# Design review: a minibinder against a PIN domain-containing protein

The target is a PIN domain-containing protein from Cyanophyceae.

Target sequence: MDNKPPIKVIIDTNLWISFLIGKQLAGLKYLLIEKTLVPIFSPQLLNEINLVTKRPKLQKHFSQRKVQELLELLSIIGLCIEALR

Starting binder sequence: MSFPELILALLKYLIKNKIGEMYAFSEKGGRFSIYFIDKEKKKEYYETLSKKELKEYLKELMQ

Predicted starting complex, target first:
Amino acid sequence: MDNKPPIKVIIDTNLWISFLIGKQLAGLKYLLIEKTLVPIFSPQLLNEINLVTKRPKLQKHFSQRKVQELLELLSIIGLCIEALR
Amino acid sequence: MSFPELILALLKYLIKNKIGEMYAFSEKGGRFSIYFIDKEKKKEYYETLSKKELKEYLKELMQ
């Protein structure tokens, strides 16, 4: 168990928003923090999460602090992949 | 169950059983898409499921 490589995961914007609205984000964050999962994302994904979560309709479901904490976590522990040109 | 609840349950199962190396998950219009890659075995798996279908898949998988 100790020497297994971490599993990589790509989650789209819609699913990140669903996790932010729901009650399961903490469970996902636990897997990310313990490095059982490594999130893979693009700068465009982070920007999309940031923009979409600022829509007034969504802000009743979560604080912007919760969003910024998520984005910071992804940036610290994840693998950023530049979009293909 | 919500898609996040189902996805988290699926992730925990896949991790515990060491199925695949890379997962991609997306949701659009109430349908869930799963993509798995196992580079060492050169296998990939792709499926698009409704919430009901995903719930049934997890039920069968966990038994």

Nothing here is measured in a lab: both the structures and the effect of each swap are computed predictions.

## 1. L8R and M22I

In the starting binder, the first template, Leu8 on the first helix rests against target Gly27 and Leu28. Met22, on the binder's first strand, touches target Lys8, Ile10 and Ile40. Together the swaps are predicted to be very harmful, and the template stays.

No reliable binding arrangement emerges. A likely cause is arginine's charge entering a nonpolar helix contact, though L8R is not tested alone.

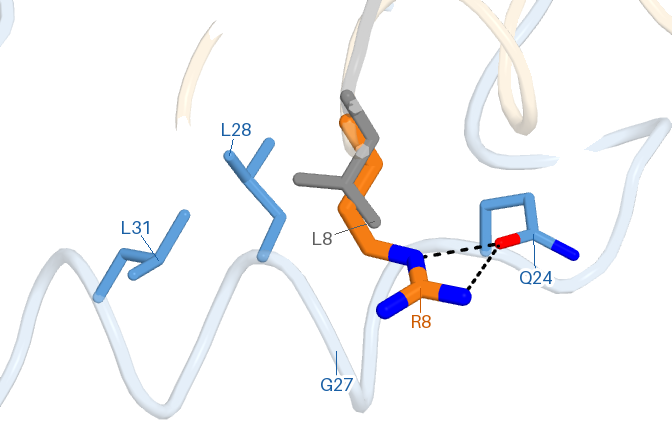
L8R beside target Gln24, Gly27, Leu28 and Leu31, with the old side chain gray, the new one orange and target residues blue. In every panel, a dashed line is a polar contact in that particular model; only those that persist from model to model count as bonds in the text.

## 2. K18G and F25L

Binder Lys18, in a loop, touches target Lys4. Phe25, on the binder's first strand, contacts target Val9 and forms backbone hydrogen bonds with Ile10 and Asp12. Predicted binding is about unchanged, so neither swap is kept.

Gly18 has no lasting contact, while Leu25 keeps the backbone bonds and meets target Val9, Ile11 and Leu15. Binder Glu27 gains a hydrogen bond to target Ser18, but binder Leu11 and Ala24 lose their packing. Gains and losses may cancel.

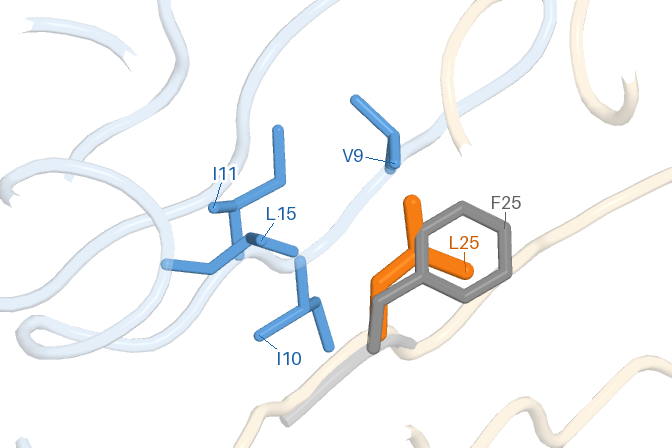
F25L with target Val9, Ile10, Ile11 and Leu15.

## 3. E5I, I7A and F25Y

On the binder helix, Glu5 touches target Gln24, and Ile7 lies against target Leu15 and Phe19. Binder Phe25 contacts target Val9. The calculation strongly disfavors this design, and it is dropped.

The binder can no longer be placed with confidence. Alanine may leave a gap, or tyrosine's hydroxyl may suit its nonpolar surroundings poorly, but the three effects cannot be separated.

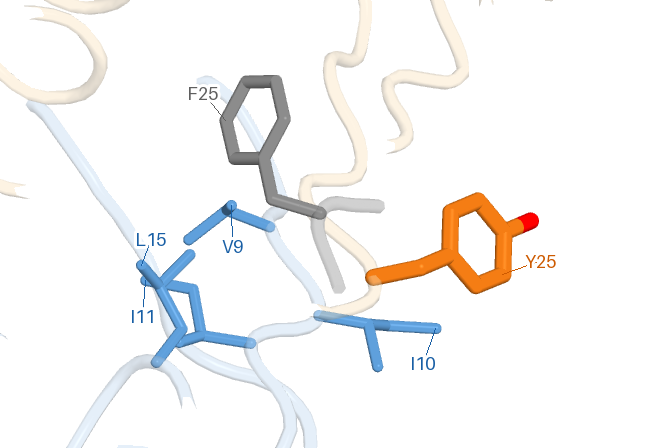
F25Y with target Val9, Ile10, Ile11 and Leu15.

## 4. P4A and M22I

Pro4, early in the binder helix, touches target Ser18, Phe19 and Gln24, while binder Met22 spans target Lys8, Ile10 and Ile40. This design outperforms the template in silico and replaces it.

Ala4 retains target Ser18 and Phe19, Ile22 retains only Lys8, and binder Leu8 now also reaches Phe19. Alanine may let the helix settle differently, and the branched isoleucine may stabilize the strand. Either could account for the gain.

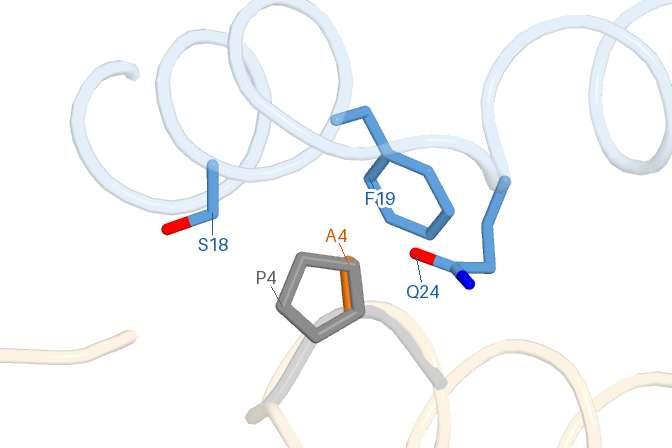
P4A with target Ser18, Phe19 and Gln24.

## 5. K16R and A24L

Lys16 on the binder helix only grazes target Lys4, and Ala24 on the binder strand sits against target Ile10. Predicted binding is much weaker, so the template stands.

Arg16 remains marginal, and Leu24 still touches Ile10, so the contacts do not explain the loss. Leucine may be too bulky where the two strands pair.

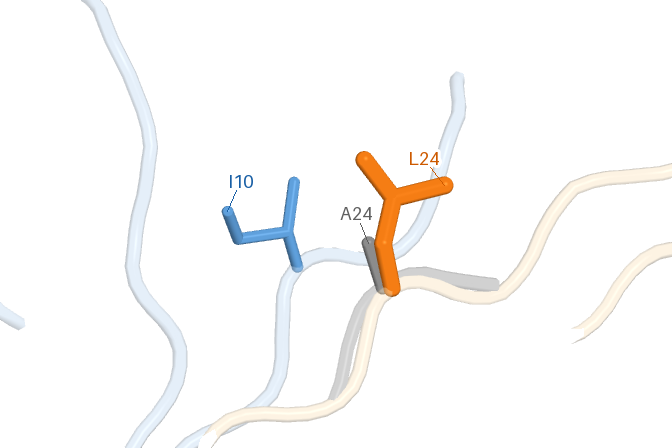
A24L beside target Ile10.

## 6. E27N

Glu27, on the binder's first strand, hydrogen-bonds through its backbone to target Asp12 and Asn14 and leans on Leu15. This single swap is predicted to be very harmful and is discarded.

Asn27 keeps those contacts, yet binder Leu8 loses target Phe19 and binder Ile22 loses target Lys8. Glutamate's length or negative charge may help seat the whole binder, even though its hydrogen bonds come from the backbone.

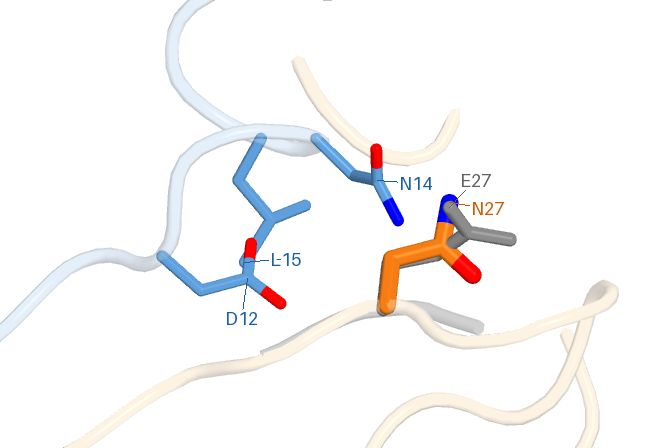
E27N with target Asp12, Asn14 and Leu15.

## 7. F25L

In the current template, binder Phe25 engages the target through backbone hydrogen bonds to Ile10 and Asp12. The swap is predicted to be harmless, but brings no gain and is not adopted.

Leu25 preserves these bonds, while binder Ala4 parts from target Ser18 and binder Ala24 from target Ile10. The strand pairing apparently needs no aromatic ring here.

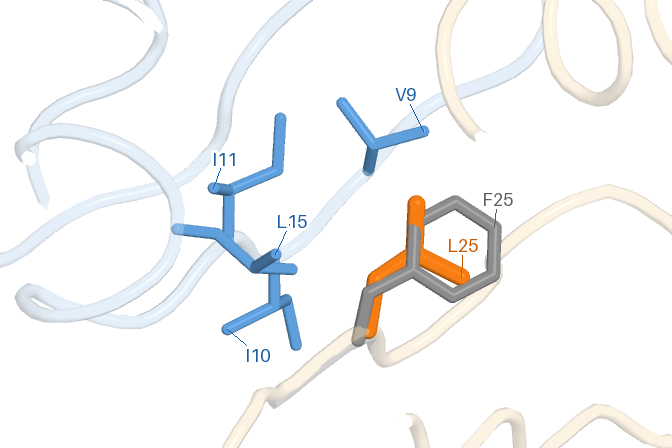
F25L beside target Val9, Ile10, Ile11 and Leu15.

## 8. E5P, Y23E and A24D

Binder Glu5 touches target Gln24. On the binder strand, Tyr23 lies against target Ile7 and pairs with the backbone of Lys8 and Ile10, while Ala24 contacts target Ile10. The design underperforms by a wide margin in silico, leaving the template in place.

The model yields no dependable complex. Two acids beside hydrophobic target residues would probably be costly to bury, and proline may also disturb the helix.

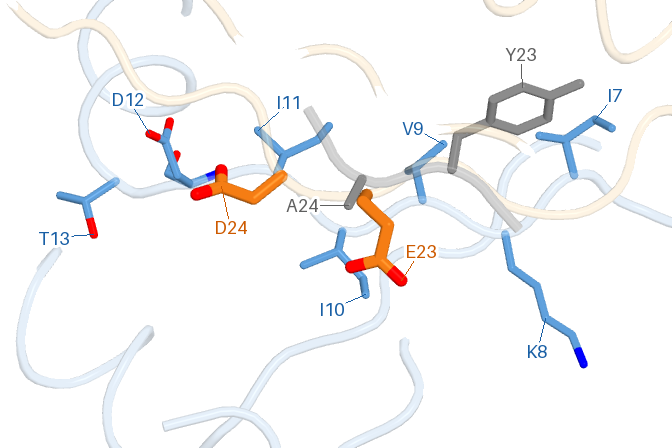
Y23E and A24D laid onto the template's pose, with target Ile7 through Thr13.

## 9. K18R

The binder's loop residue Lys18 rests against target Lys4. With arginine, predicted binding is stronger, and this design becomes the template.

Arg18 hydrogen-bonds to the backbone of target Pro5 and lies against target Ile7. The charge is unchanged, so the benefit probably comes from arginine's longer reach and its flat guanidinium group, which offers several hydrogen-bond donors.

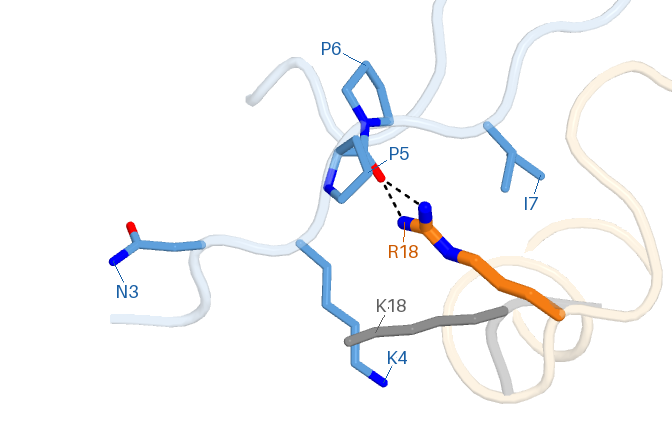
K18R with target Asn3, Lys4, Pro5, Pro6 and Ile7.

## 10. A24S

Binder Ala24 sits against target Ile10 in the paired strands. Serine is disfavored by the calculation, and alanine stays.

Ser24 hardly reaches Ile10, although binder Ile15 picks up target Leu37 and binder Phe25 picks up target Val9. Since the size change is small, the likely cost is a polar hydroxyl beside a hydrophobic side chain.

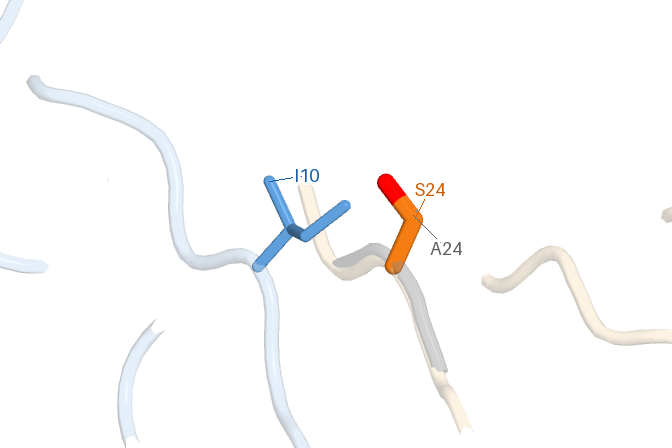
A24S beside target Ile10.

## 11. E27K and F32W

Binder Glu27 contacts target Asp12, Asn14 and Leu15. Phe32, on the binder's second strand, just brushes that same Leu15. Predicted binding becomes far weaker, and both swaps are dropped.

Lys27 only skims target Asp12 and Asn14, and Trp32 scarcely meets Ser18. Binder Ile7 loses target Phe19, while binder Arg18 trades target Pro5 and Ile7 for Lys4. Given design 6, losing glutamate is a plausible cause, though tryptophan's bulk may contribute.

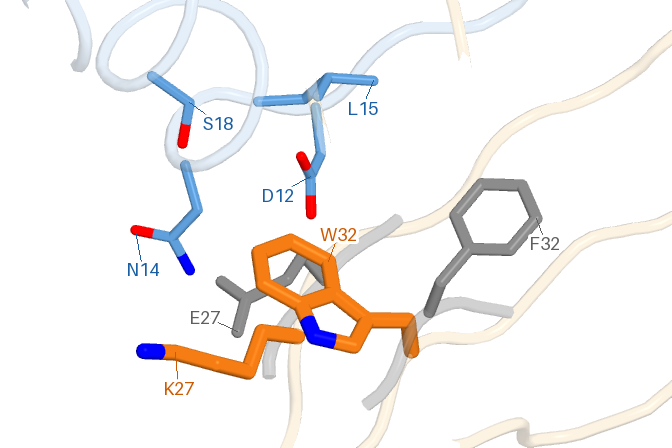
E27K and F32W with target Asp12, Asn14, Leu15 and Ser18.

## 12. I7F, L11I and F25M

The binder helix places Ile7 against target Phe19 and Leu11 against target Leu37. Binder Phe25 pairs with the backbone of target Ile10 and Asp12. The combination is strongly disfavored by the calculation and is not kept.

Phe7 spreads over target Ile11, Leu15 and Phe19, the other two positions keep their contacts, and binder Ile15 loses target Thr36. The large ring may displace the helix, or isoleucine's branching may fit poorly at binder position 11.

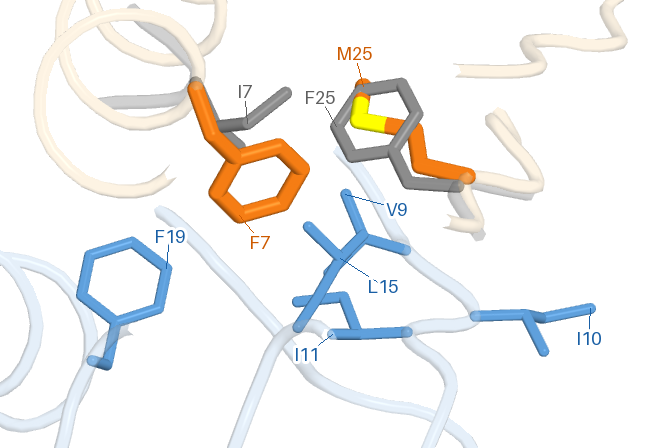
F25M and I7F with target Val9, Ile10, Ile11, Leu15 and Phe19.

## 13. F25L

Binder Phe25 still bonds to the backbone of target Ile10 and Asp12, in a template that now carries Arg18. Here the swap is predicted to be harmful, and the template holds.

As in design 7, the backbone bonds survive while binder Ala4 loses target Ser18 and binder Ala24 loses target Ile10. These contacts do not explain why the outcome differs.

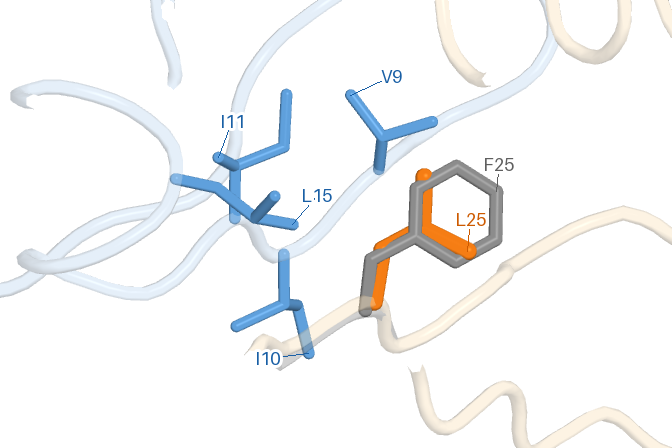
F25L near target Val9, Ile10, Ile11 and Leu15.

## 14. K12T

Lys12, on the binder helix, makes only glancing contact with target Leu31. The calculation is essentially indifferent to the swap, so lysine remains.

Thr12 is just as peripheral, which suggests that this position contributes little to the interface.

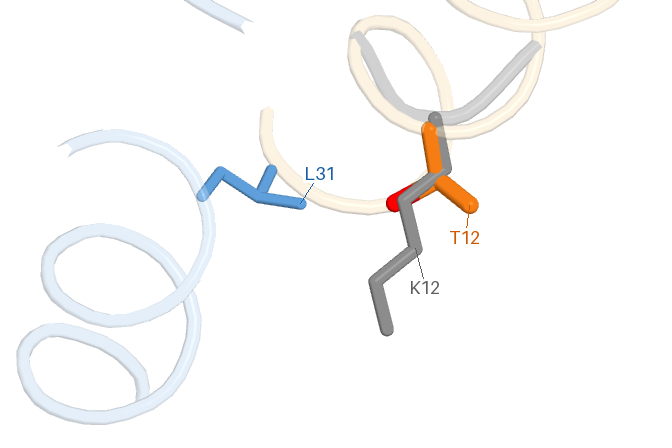
K12T beside target Leu31.

## 15. S2N and F25S

Ser2, ahead of the binder helix, lightly touches target Gln24, and binder Phe25 pairs with target Ile10 and Asp12. In silico this design greatly underperforms, and it is set aside.

Asn2 stays marginal, while Ser25 touches target Asp12 without the backbone bonds. Despite a few new contacts elsewhere, binder Glu21 loses its backbone bond to target Lys8, and binder Leu11 and Arg18 lose target Leu37 and Ile7, respectively. A sizeable nonpolar side chain at position 25 may be needed to hold the strands together.

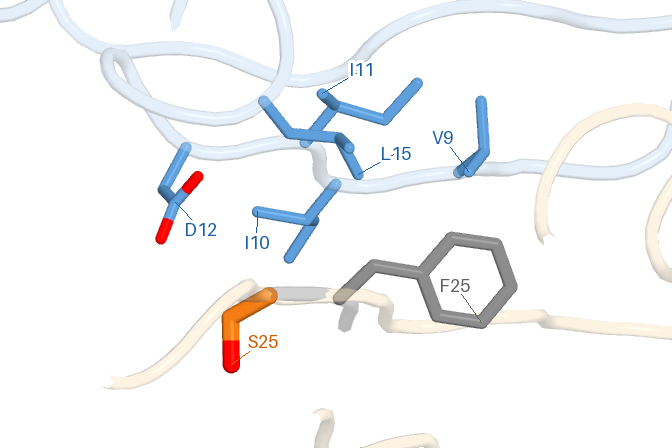
F25S with target Val9, Ile10, Ile11, Asp12 and Leu15.

## 16. I7T, L14F and F25L

On the binder helix, Ile7 touches target Phe19 and Leu14 grazes target Ile7. Binder Phe25 pairs with target Ile10 and Asp12. The three swaps together are predicted to be helpful and are carried forward.

Thr7 keeps Phe19, Phe14 remains marginal, and Leu25 adds target Val9 to its backbone pairing. Binder Leu11, Arg18 and Phe32 gain target Val9, Lys4 and Leu15, respectively. Because F25L alone is disfavored on this template, the gain appears to need one or both helix swaps, perhaps through repacking between helix and strand.

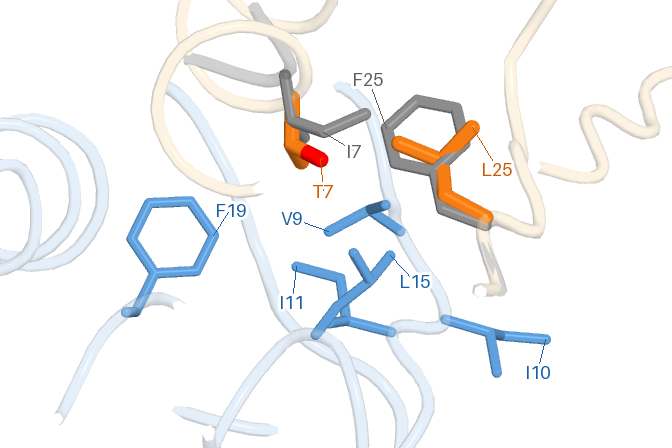
F25L and I7T with target Val9, Ile10, Ile11, Leu15 and Phe19.

## The resulting binder

Design 16 is the best overall, carrying P4A, I7T, L14F, K18R, M22I and F25L. It far outperforms the starting binder in silico, and its interface is predicted with confidence.

Final binder sequence: MSFAELTLALLKYFIKNRIGEIYALSEKGGRFSIYFIDKEKKKEYYETLSKKELKEYLKELMQ

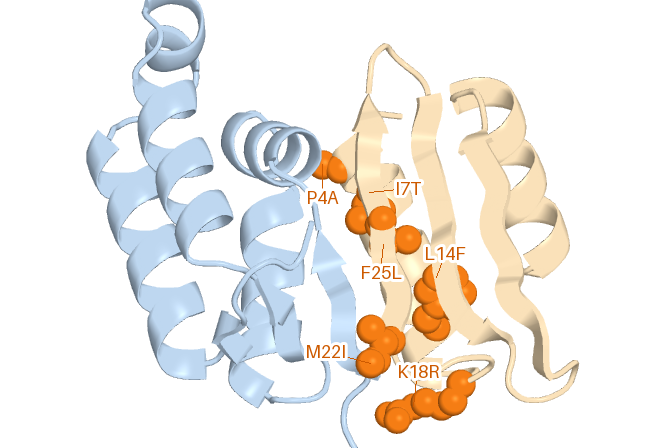
The whole final complex, with the target pale blue, the binder pale orange and side chains that differ from the start as orange spheres.

## What this target wants from a binder

The predictions favor a paired strand backed by a helix. Binder Glu21, Tyr23 and Leu25 pair with the backbone of target Lys8, Ile10 and Asp12, and binder Glu27 extends the hydrogen bonding to target Asn14. On the binder helix, hydrophobic Leu8, Leu11 and Ile15 cover a patch that includes target Ile7, Val9, Phe19, Leu28, Leu31 and Leu37. The binder's compact Ala4 and Thr7 also meet Phe19.

Single swaps give the clearest predicted preferences in the binder: arginine over lysine at 18, alanine over serine at 24, and glutamate over asparagine at 27. Position 24 seems to suit a small nonpolar residue, even though its contact with target Ile10 does not persist in the final design. Position 25 takes hydrophobic phenylalanine or leucine, depending on the surrounding swaps, and position 12 tolerates threonine.

The calculation disfavors designs with charge at binder position 8, acids at 23 and 24, bulk at 7 or 24, serine or tyrosine at 25, or lysine at 27. These warnings come from combined swaps, so each is less certain than the single-swap results.